# Mutating a minibinder against an AraC family regulator

The target was an AraC family transcriptional regulator from Gammaproteobacteria, and the sequence used may represent a single domain.

Target sequence: MIGLRLDGYDPDLHHDAAVAFCIRARDDELFSPRHQHRKGQLILALHGAITCEVENAMWMVPPQYAVWLPGSLPHSNHVTAGAELCFFIY

Starting minibinder, 93 residues: MTAEEYRRLLGEEDEELERELLESALEVIDTNDFSDDEAAIIIGVVVAAGEIPEQQRDDPSEVPTIILRLTPDGTVVIEWEAGGKTYRTQFRV

Folding the sequences together gives this model.
Amino acid sequence: MIGLRLDGYDPDLHHDAAVAFCIRARDDELFSPRHQHRKGQLILALHGAITCEVENAMWMVPPQYAVWLPGSLPHSNHVTAGAELCFFIY
Amino acid sequence: MTAEEYRRLLGEEDEELERELLESALEVIDTNDFSDDEAAIIIGVVVAAGEIPEQQRDDPSEVPTIILRLTPDGTVVIEWEAGGKTYRTQFRV
């Protein structure tokens, strides 16, 4: 289980076109500080929520919702405790 | 929907990125312990994301949102907004 620190993974360095993974935030909320990458990402919430903040907007993504963040868009994420999320980066 | 049925959907896609995203979703499903309902939602959102127009997908000023509903009869209903328009599609699990 990867915690708040997703910044050790750089999707732009991966040669495969798409990368997918799931995150389960157990007892603690998670923060991903502002970052960007060339690939876009699809964020799906299955349980809990993730809040994505970009330059001029903020989205809370509850269960049954997803957002597509276009590539090269700076963003940060806040993940509620107990959330279950899937990320698809391509 | 079985993994083989999902792979047949891949063969109907005409864009490389959409196919790769669906393949990634199938891998996530195969390597995790998701319920059938969760797997249907994962596939549904990937299908909807693949239908976002390329210009909007690559536009950093636009963040398309996607809403999924799994009905009791096993239909996944997918709605999304992009470029000021609302789109809807559905498929049976």
């Amino acid at each position: 289980m990867i915690g708040l620190r997703l910044d050790g993974y750089d999707p732009d360095l991966h040669h495969d076109a798409a990368v997918a993974f799931c995150i389960r935030a157990r007892d603690d909320e998670l923060f991903s500080p502002r970052h960007q990458h060339r690939k876009g990402q699809l964020i799906l919430a299955l349980h809990g929520a993730i809040t994505c903040e970009v330059e001029n907007a903020m989205w809370m993504v509850p269960p049954q919702y997803a957002v597509w963040l276009p590539g090269s868009l700076p963003h940060s994420n806040h993940v509620t405790a107990g959330a279950e999320l899937c990320f698809f980066i391509y | 929907m079985t993994a083989e049925e999902y792979r047949r959907l891949l063969g109907e896609e005409d864009e490389e990125l959409e196919r790769e995203l669906l393949e990634s979703a199938l891998e996530v499903i195969d390597t995790n312990d998701f319920s059938d309902d969760e797997a249907a939602i994962i596939i549904g959102v990937v299908v909807a994301a693949g239908e976002i127009p390329e210009q909007q997908r690559d536009d950093p000023s636009e963040v398309p949102t996607i809403i999924l509903r799994l009905t009791p009869d096993g239909t996944v209903v997918i709605e999304w907004e992009a470029g000021g328009k609302t789109y809807r599609t559905q498929f049976r699990v």

The site was a largely hydrophobic surface of β-strands. Binder helices 2 and 3 lay against target residues including A20, L42, L44, F88 and Y90, while binder strand 1 paired with the target strand running from Q64 to W68.

All structures and outcomes here were computed, and none was measured. A script chose the mutations, and each variant was built on and compared with the reference, the best design up to that point.

## 1. I67R

Binder I67, in strand 1, packed against target Y65. The interaction made by the I67R variant was predicted to gain strength, and it became the reference.

Arginine kept the Y65 contact, and binder E20 and S24 gained hydrogen bonds to the target backbone at A18 and A20. A long side chain with a polar tip may suit tyrosine, which offers both a ring and a hydroxyl.

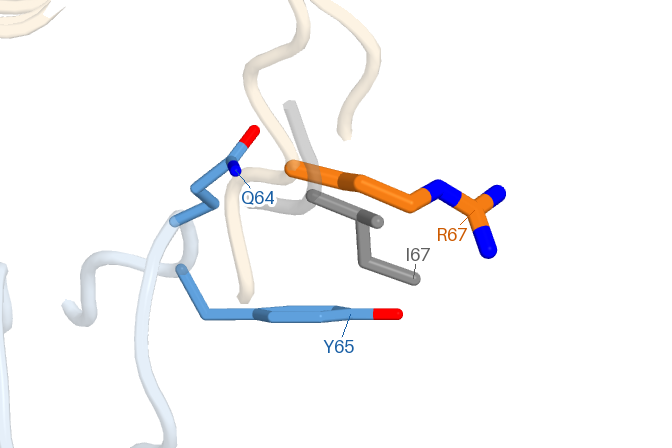
I67R beside target Q64 and Y65, with the old side chain in gray, the new one in orange and target residues in blue. These views use one predicted model apiece and draw its polar contacts as dashes; a bond that most other predictions lack is treated as absent in the text.

## 2. F34L and A49P

Binder loop residue F34 rested on target C22, L46 and E84. Binder A49, in helix 3, touched target Y90 and hydrogen-bonded to it through the backbone. With both mutated, the predicted binding outlook was strongly negative, and the reference stood.

The variant could not be placed reliably on the target. Leucine may have underfilled the phenylalanine's space, or proline may have distorted the helix; the two effects could not be separated.

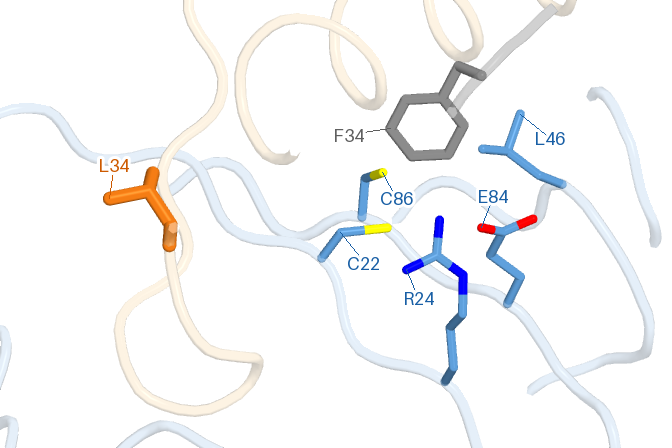
F34L, laid onto the earlier design's pose, with target C22, R24, L46, E84 and C86.

## 3. P64V

Binder P64, in strand 1, lay against target W68 and shared a backbone hydrogen bond with it. P64V improved predicted target engagement and was carried forward.

Valine kept both interactions, and neighboring binder V63 and T65 gained contacts with target L69 and W59, respectively. Valine favors β-structure and has the backbone NH that proline lacks, which probably helped the strands pair.

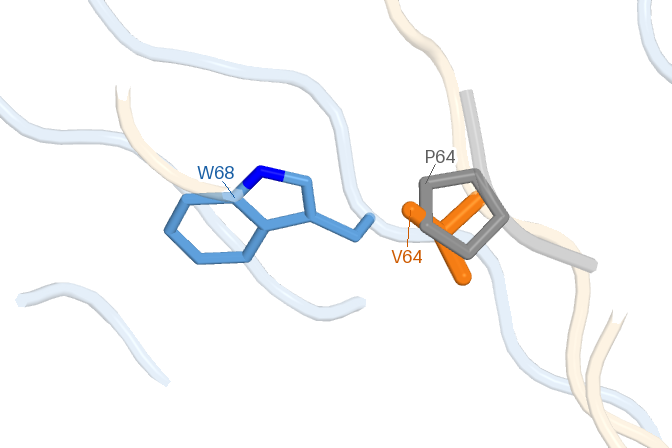
P64V next to target W68.

## 4. I41L

Binder I41, in helix 3, contacted target L44 and L46. With I41L, the binder was predicted to bind about as well as before, so the reference was unchanged.

Leucine kept target L46 but traded L44 for Q64. Either isomer apparently covered this hydrophobic patch adequately.

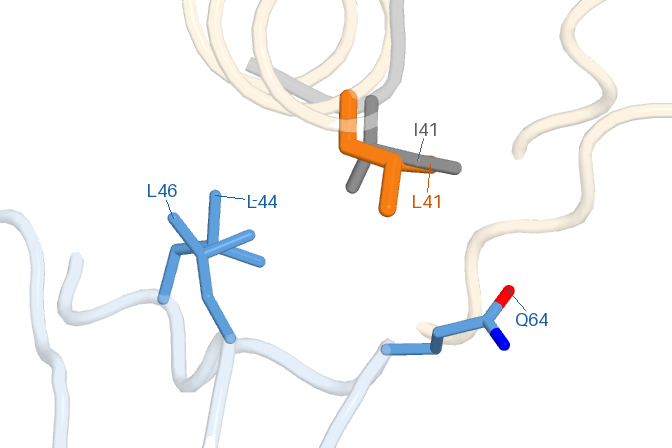
I41L with target L44, L46 and Q64.

## 5. E20S and L70F

Binder E20, in helix 2, touched target A17 and hydrogen-bonded to its backbone, while binder L70, in strand 1, only grazed target Q64. The modelled interaction lost a great deal of strength, and the pair was dropped.

Serine still touched target A17 but bonded to the backbone of A18, and phenylalanine remained marginal. Binder V45 lost target F88 as binder V46 picked it up. These small shifts did not explain so large a loss, and neither mutation could be singled out.

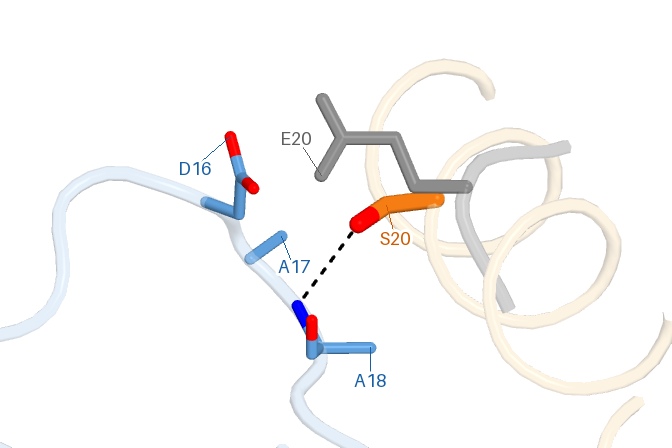
E20S near target D16, A17 and A18.

## 6. E62D

Binder loop residue E62 brushed target W68 and P70. The computed binding outlook for E62D was neutral, and it was not adopted.

Aspartate made the same faint contacts. Shortening a peripheral side chain while keeping its charge seemed to matter little.

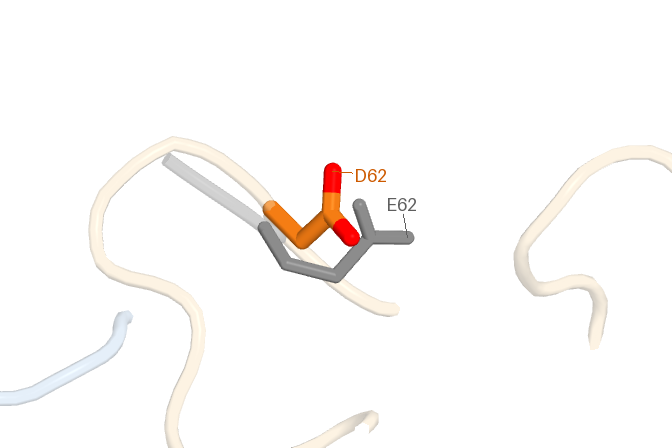
E62D, with no target residue close enough to be drawn.

## 7. V64M

Binder V64 packed against target W68 and paired with its backbone. Predicted engagement with V64M was comparable to the reference, so valine stayed.

Methionine preserved both interactions. The position apparently accepted an unbranched hydrophobic side chain too, with no benefit from the extra length.

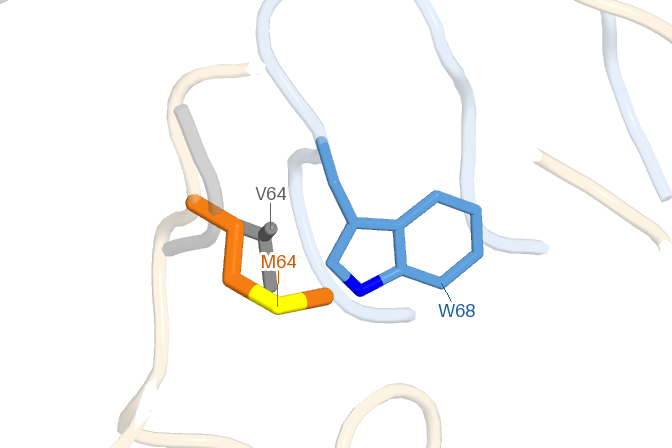
V64M beside target W68.

## 8. R67Q

In the current reference, binder R67 both packed on and hydrogen-bonded to target Y65. With R67Q, the binder was expected to bind about as well, and arginine was retained.

Glutamine made both contacts without a positive charge. This suggested that the earlier gain over isoleucine owed more to a flexible, polar side chain than to charge.

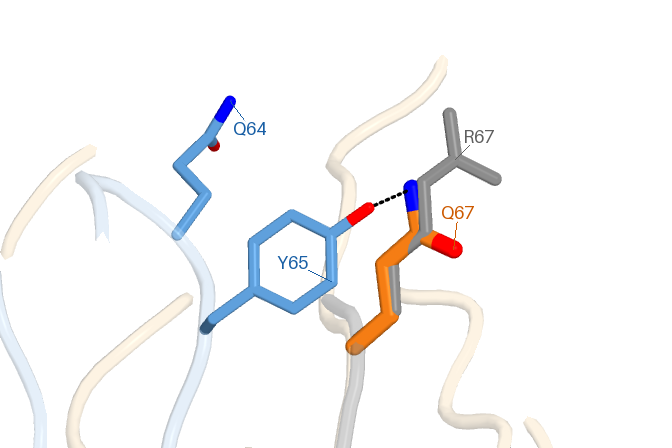
R67Q with target Q64 and Y65.

## 9. L68I

Binder L68, in strand 1, shared a backbone hydrogen bond with target Q64. The L68I interaction was predicted to lose strength and was not kept.

Isoleucine held that bond and packed against target Q64 and Y65, but binder S24 lost target V19, and target F88 passed from binder V45 to V46. Branching next to the backbone may have nudged the helices out of their preferred positions.

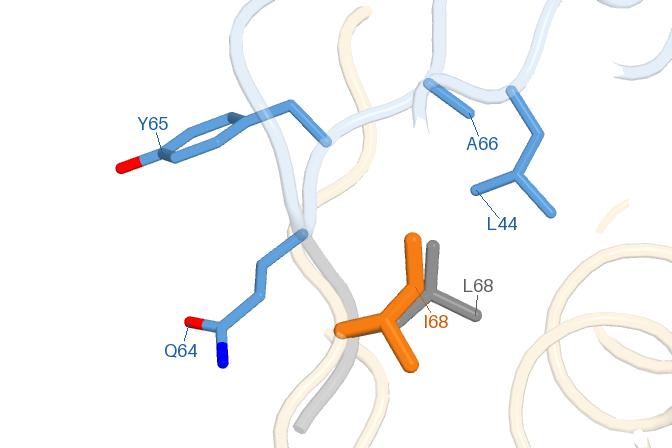
L68I among target L44, Q64, Y65 and A66.

## 10. Q56E and I66V

Binder loop residue Q56 had no persistent target contact. Binder I66, in strand 1, packed on target A66 and paired with its backbone. The predicted binding outlook was positive, and the double variant became the reference.

E56 stayed clear of the target, while binder V66 kept both interactions. Binder L21 gained target V19 and binder V46 gained target F88, although binder R57 lost its backbone bond to target W68. The smaller valine may have let the binder settle differently, but a contribution from the added charge could not be excluded.

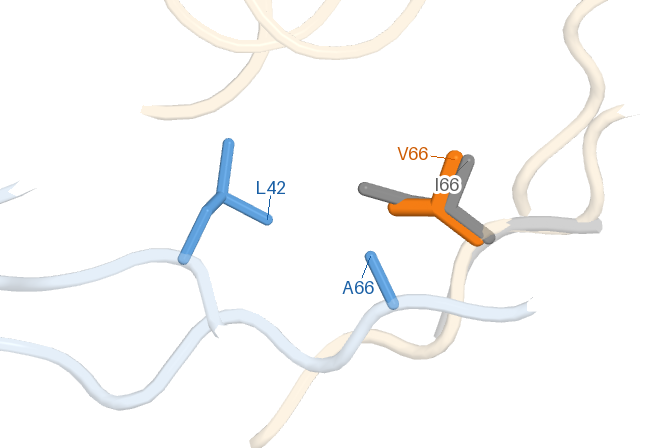
I66V with target L42 and A66.

## 11. P53L

Binder P53, at the end of helix 3, touched target W68 and Y90. Modelled engagement with P53L was comparable, and proline remained.

Leucine contacted only Y90, while binder I52 gained target L42 and binder I41 gained target Q64. The gains and losses may have roughly cancelled.

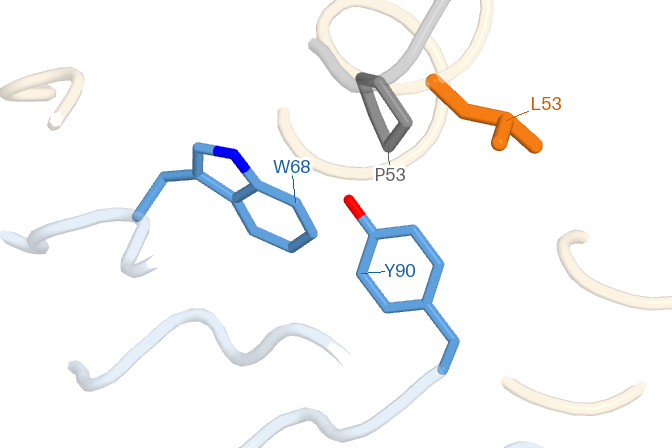
P53L with target W68 and Y90.

## 12. T89R

Binder T89, in strand 3, made no lasting contact with the target. With T89R, predicted binding ended up much as before, leaving the reference in place.

Arginine found no partner either, probably because the position lay outside the interface.

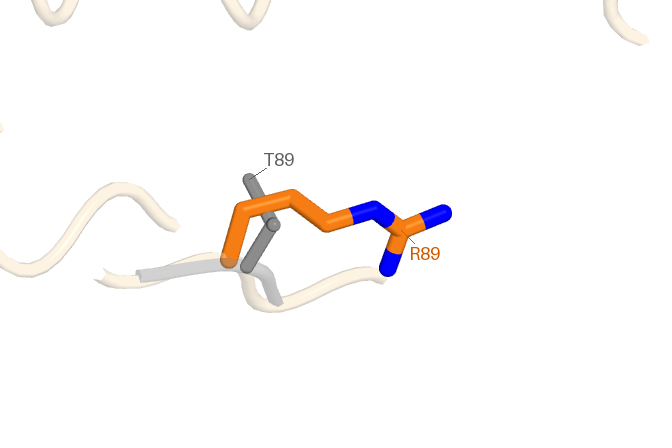
T89R, with no target residue near enough to show.

## 13. A49H

Binder A49 sat against target Y90 and hydrogen-bonded to it through the backbone. The A49H interaction was predicted to weaken sharply and was set aside.

Histidine reached target L42, W68 and Y90 and hydrogen-bonded to Y90, but binder I52 and P53 both lost target W68. The bulky, polar ring probably crowded this hydrophobic spot and displaced the end of the helix, outweighing its own new contacts.

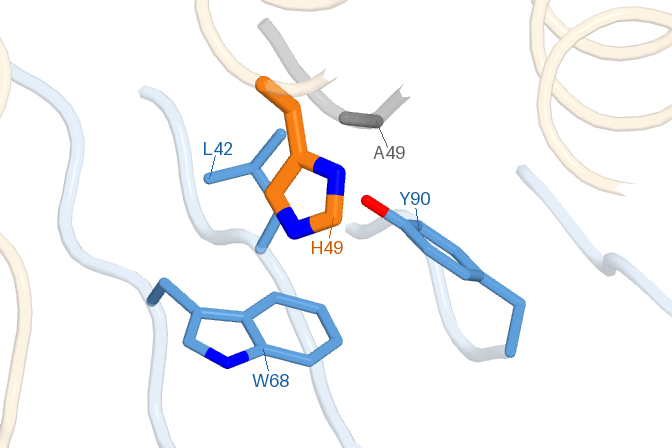
A49H among target L42, W68 and Y90.

## 14. A49G

This mutation removed the methyl group with which binder A49 touched target Y90. The computed binding outlook was neutral, and alanine was kept.

Glycine lost the packing but retained the backbone hydrogen bond. Taken with A49H, this suggested that small size mattered more here than side-chain contact.

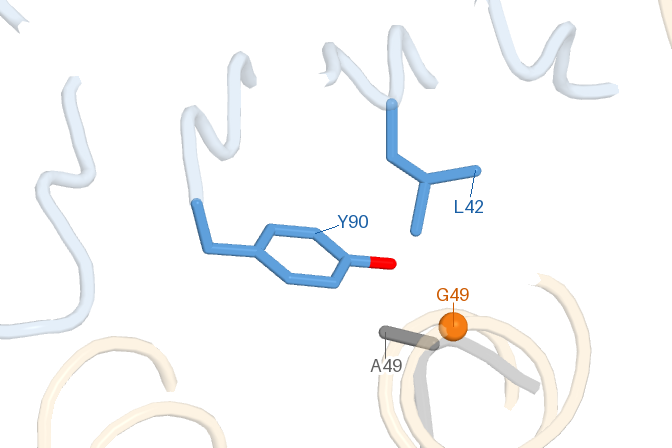
A49G with target L42 and Y90.

## 15. V64P

Binder V64, which packed on and paired with target W68, was returned to the original proline. Predicted engagement fell far below the reference, and valine was retained.

Proline kept both local interactions, but binder P53 lost target W68 and Y90, and binder L21 lost target V19. Its constrained backbone may have shifted the binder's seating, consistent with both valine and methionine being preferred.

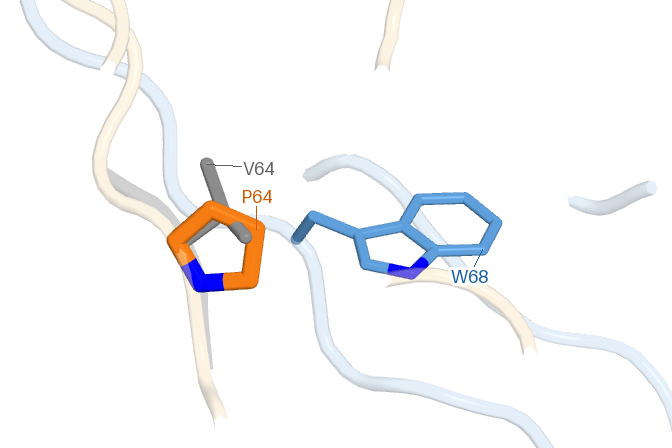
V64P against target W68.

## 16. E15D

Binder E15, in the loop before helix 2, had no regular target partner. With E15D, the binder was expected to bind about as well, and the mutation was not carried forward.

Aspartate also stayed off the target, so this conservative change probably had little to affect.

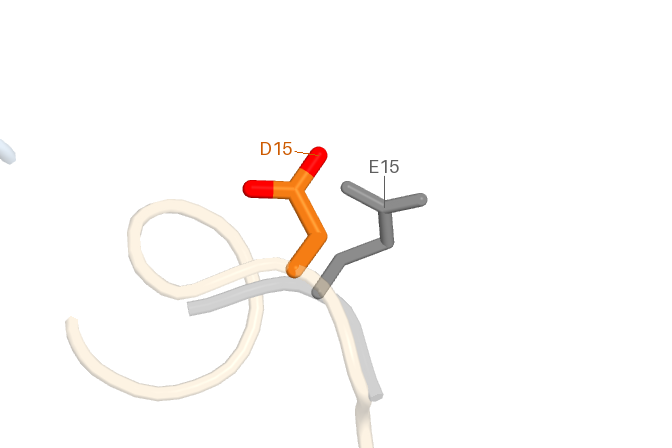
E15D, with no target residue within drawing range.

## 17. I42T and R57E

Binder I42, in helix 3, packed against target L46, C86 and F88, whereas binder loop residue R57 only skimmed target W68. The modelled interaction lost much of its strength, and the reference held.

No dependable bound arrangement emerged. A smaller, polar threonine in a hydrophobic cluster was a plausible cause, but the simultaneous charge reversal in an already acidic binder loop could also have contributed.

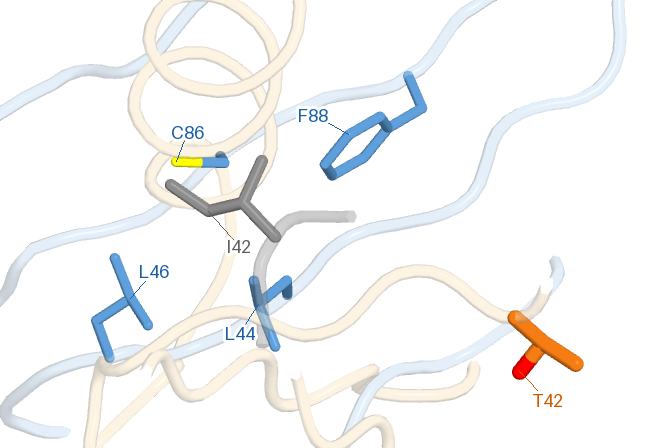
I42T, laid onto the earlier design's pose, with target L44, L46, C86 and F88.

## 18. R57K

Binder R57, with its slight touch on target W68, was changed to lysine. The predicted binding outlook was neutral, and arginine stayed.

Lysine made no steady contact, suggesting that the touch was dispensable. Because it kept the positive charge, it did not resolve which mutation had hurt the previous variant.

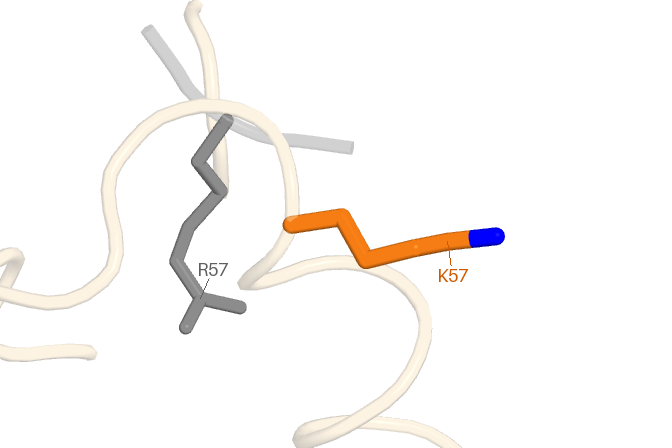
R57K, with the old binder laid onto the new pose and no target residue close enough to be drawn.

## The best design

The best design was variant 10, carrying Q56E, P64V, I66V and I67R. Its interface was modelled with confidence, and it was predicted to bind far better than the starting design.

Final sequence: MTAEEYRRLLGEEDEELERELLESALEVIDTNDFSDDEAAIIIGVVVAAGEIPEQERDDPSEVVTVRLRLTPDGTVVIEWEAGGKTYRTQFRV

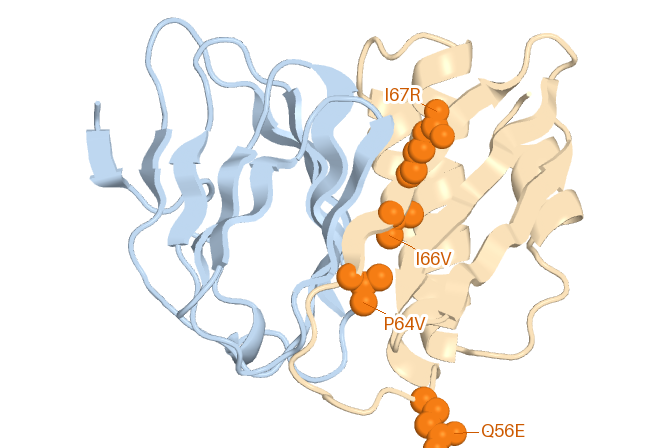
The final complex, with the target in pale blue, the binder in pale orange and side chains that differ from the start as orange spheres.

## What the predictions favored

The predictions favored a binder strand paired through the backbone with target Q64, A66 and W68. On that strand, they preferred valine or methionine to proline at position 64, arginine or glutamine to isoleucine at 67, and leucine to isoleucine at 68. Valine at 66 was favored together with E56, though neither was tested alone.

Hydrophobic side chains carried most of the remaining interface. Binder L21, I41, I42, V45 and V46 together covered target V19, L42, L44, L46, C86 and F88, and binder F34 lay on target C22 and L46. Binder position 49 needed to stay small against target Y90, with I52 and P53 alongside on target W68. Binder S24, N32 and E38 added hydrogen bonds to target A20, R24 and H47, respectively.

The clearest things to avoid were proline at binder position 64 and a bulky residue such as histidine at 49. F34L with A49P, E20S with L70F, and I42T with R57E were strongly disfavored as pairs. Single mutations at peripheral binder positions 15, 57, 62 and 89 left predicted binding essentially unchanged.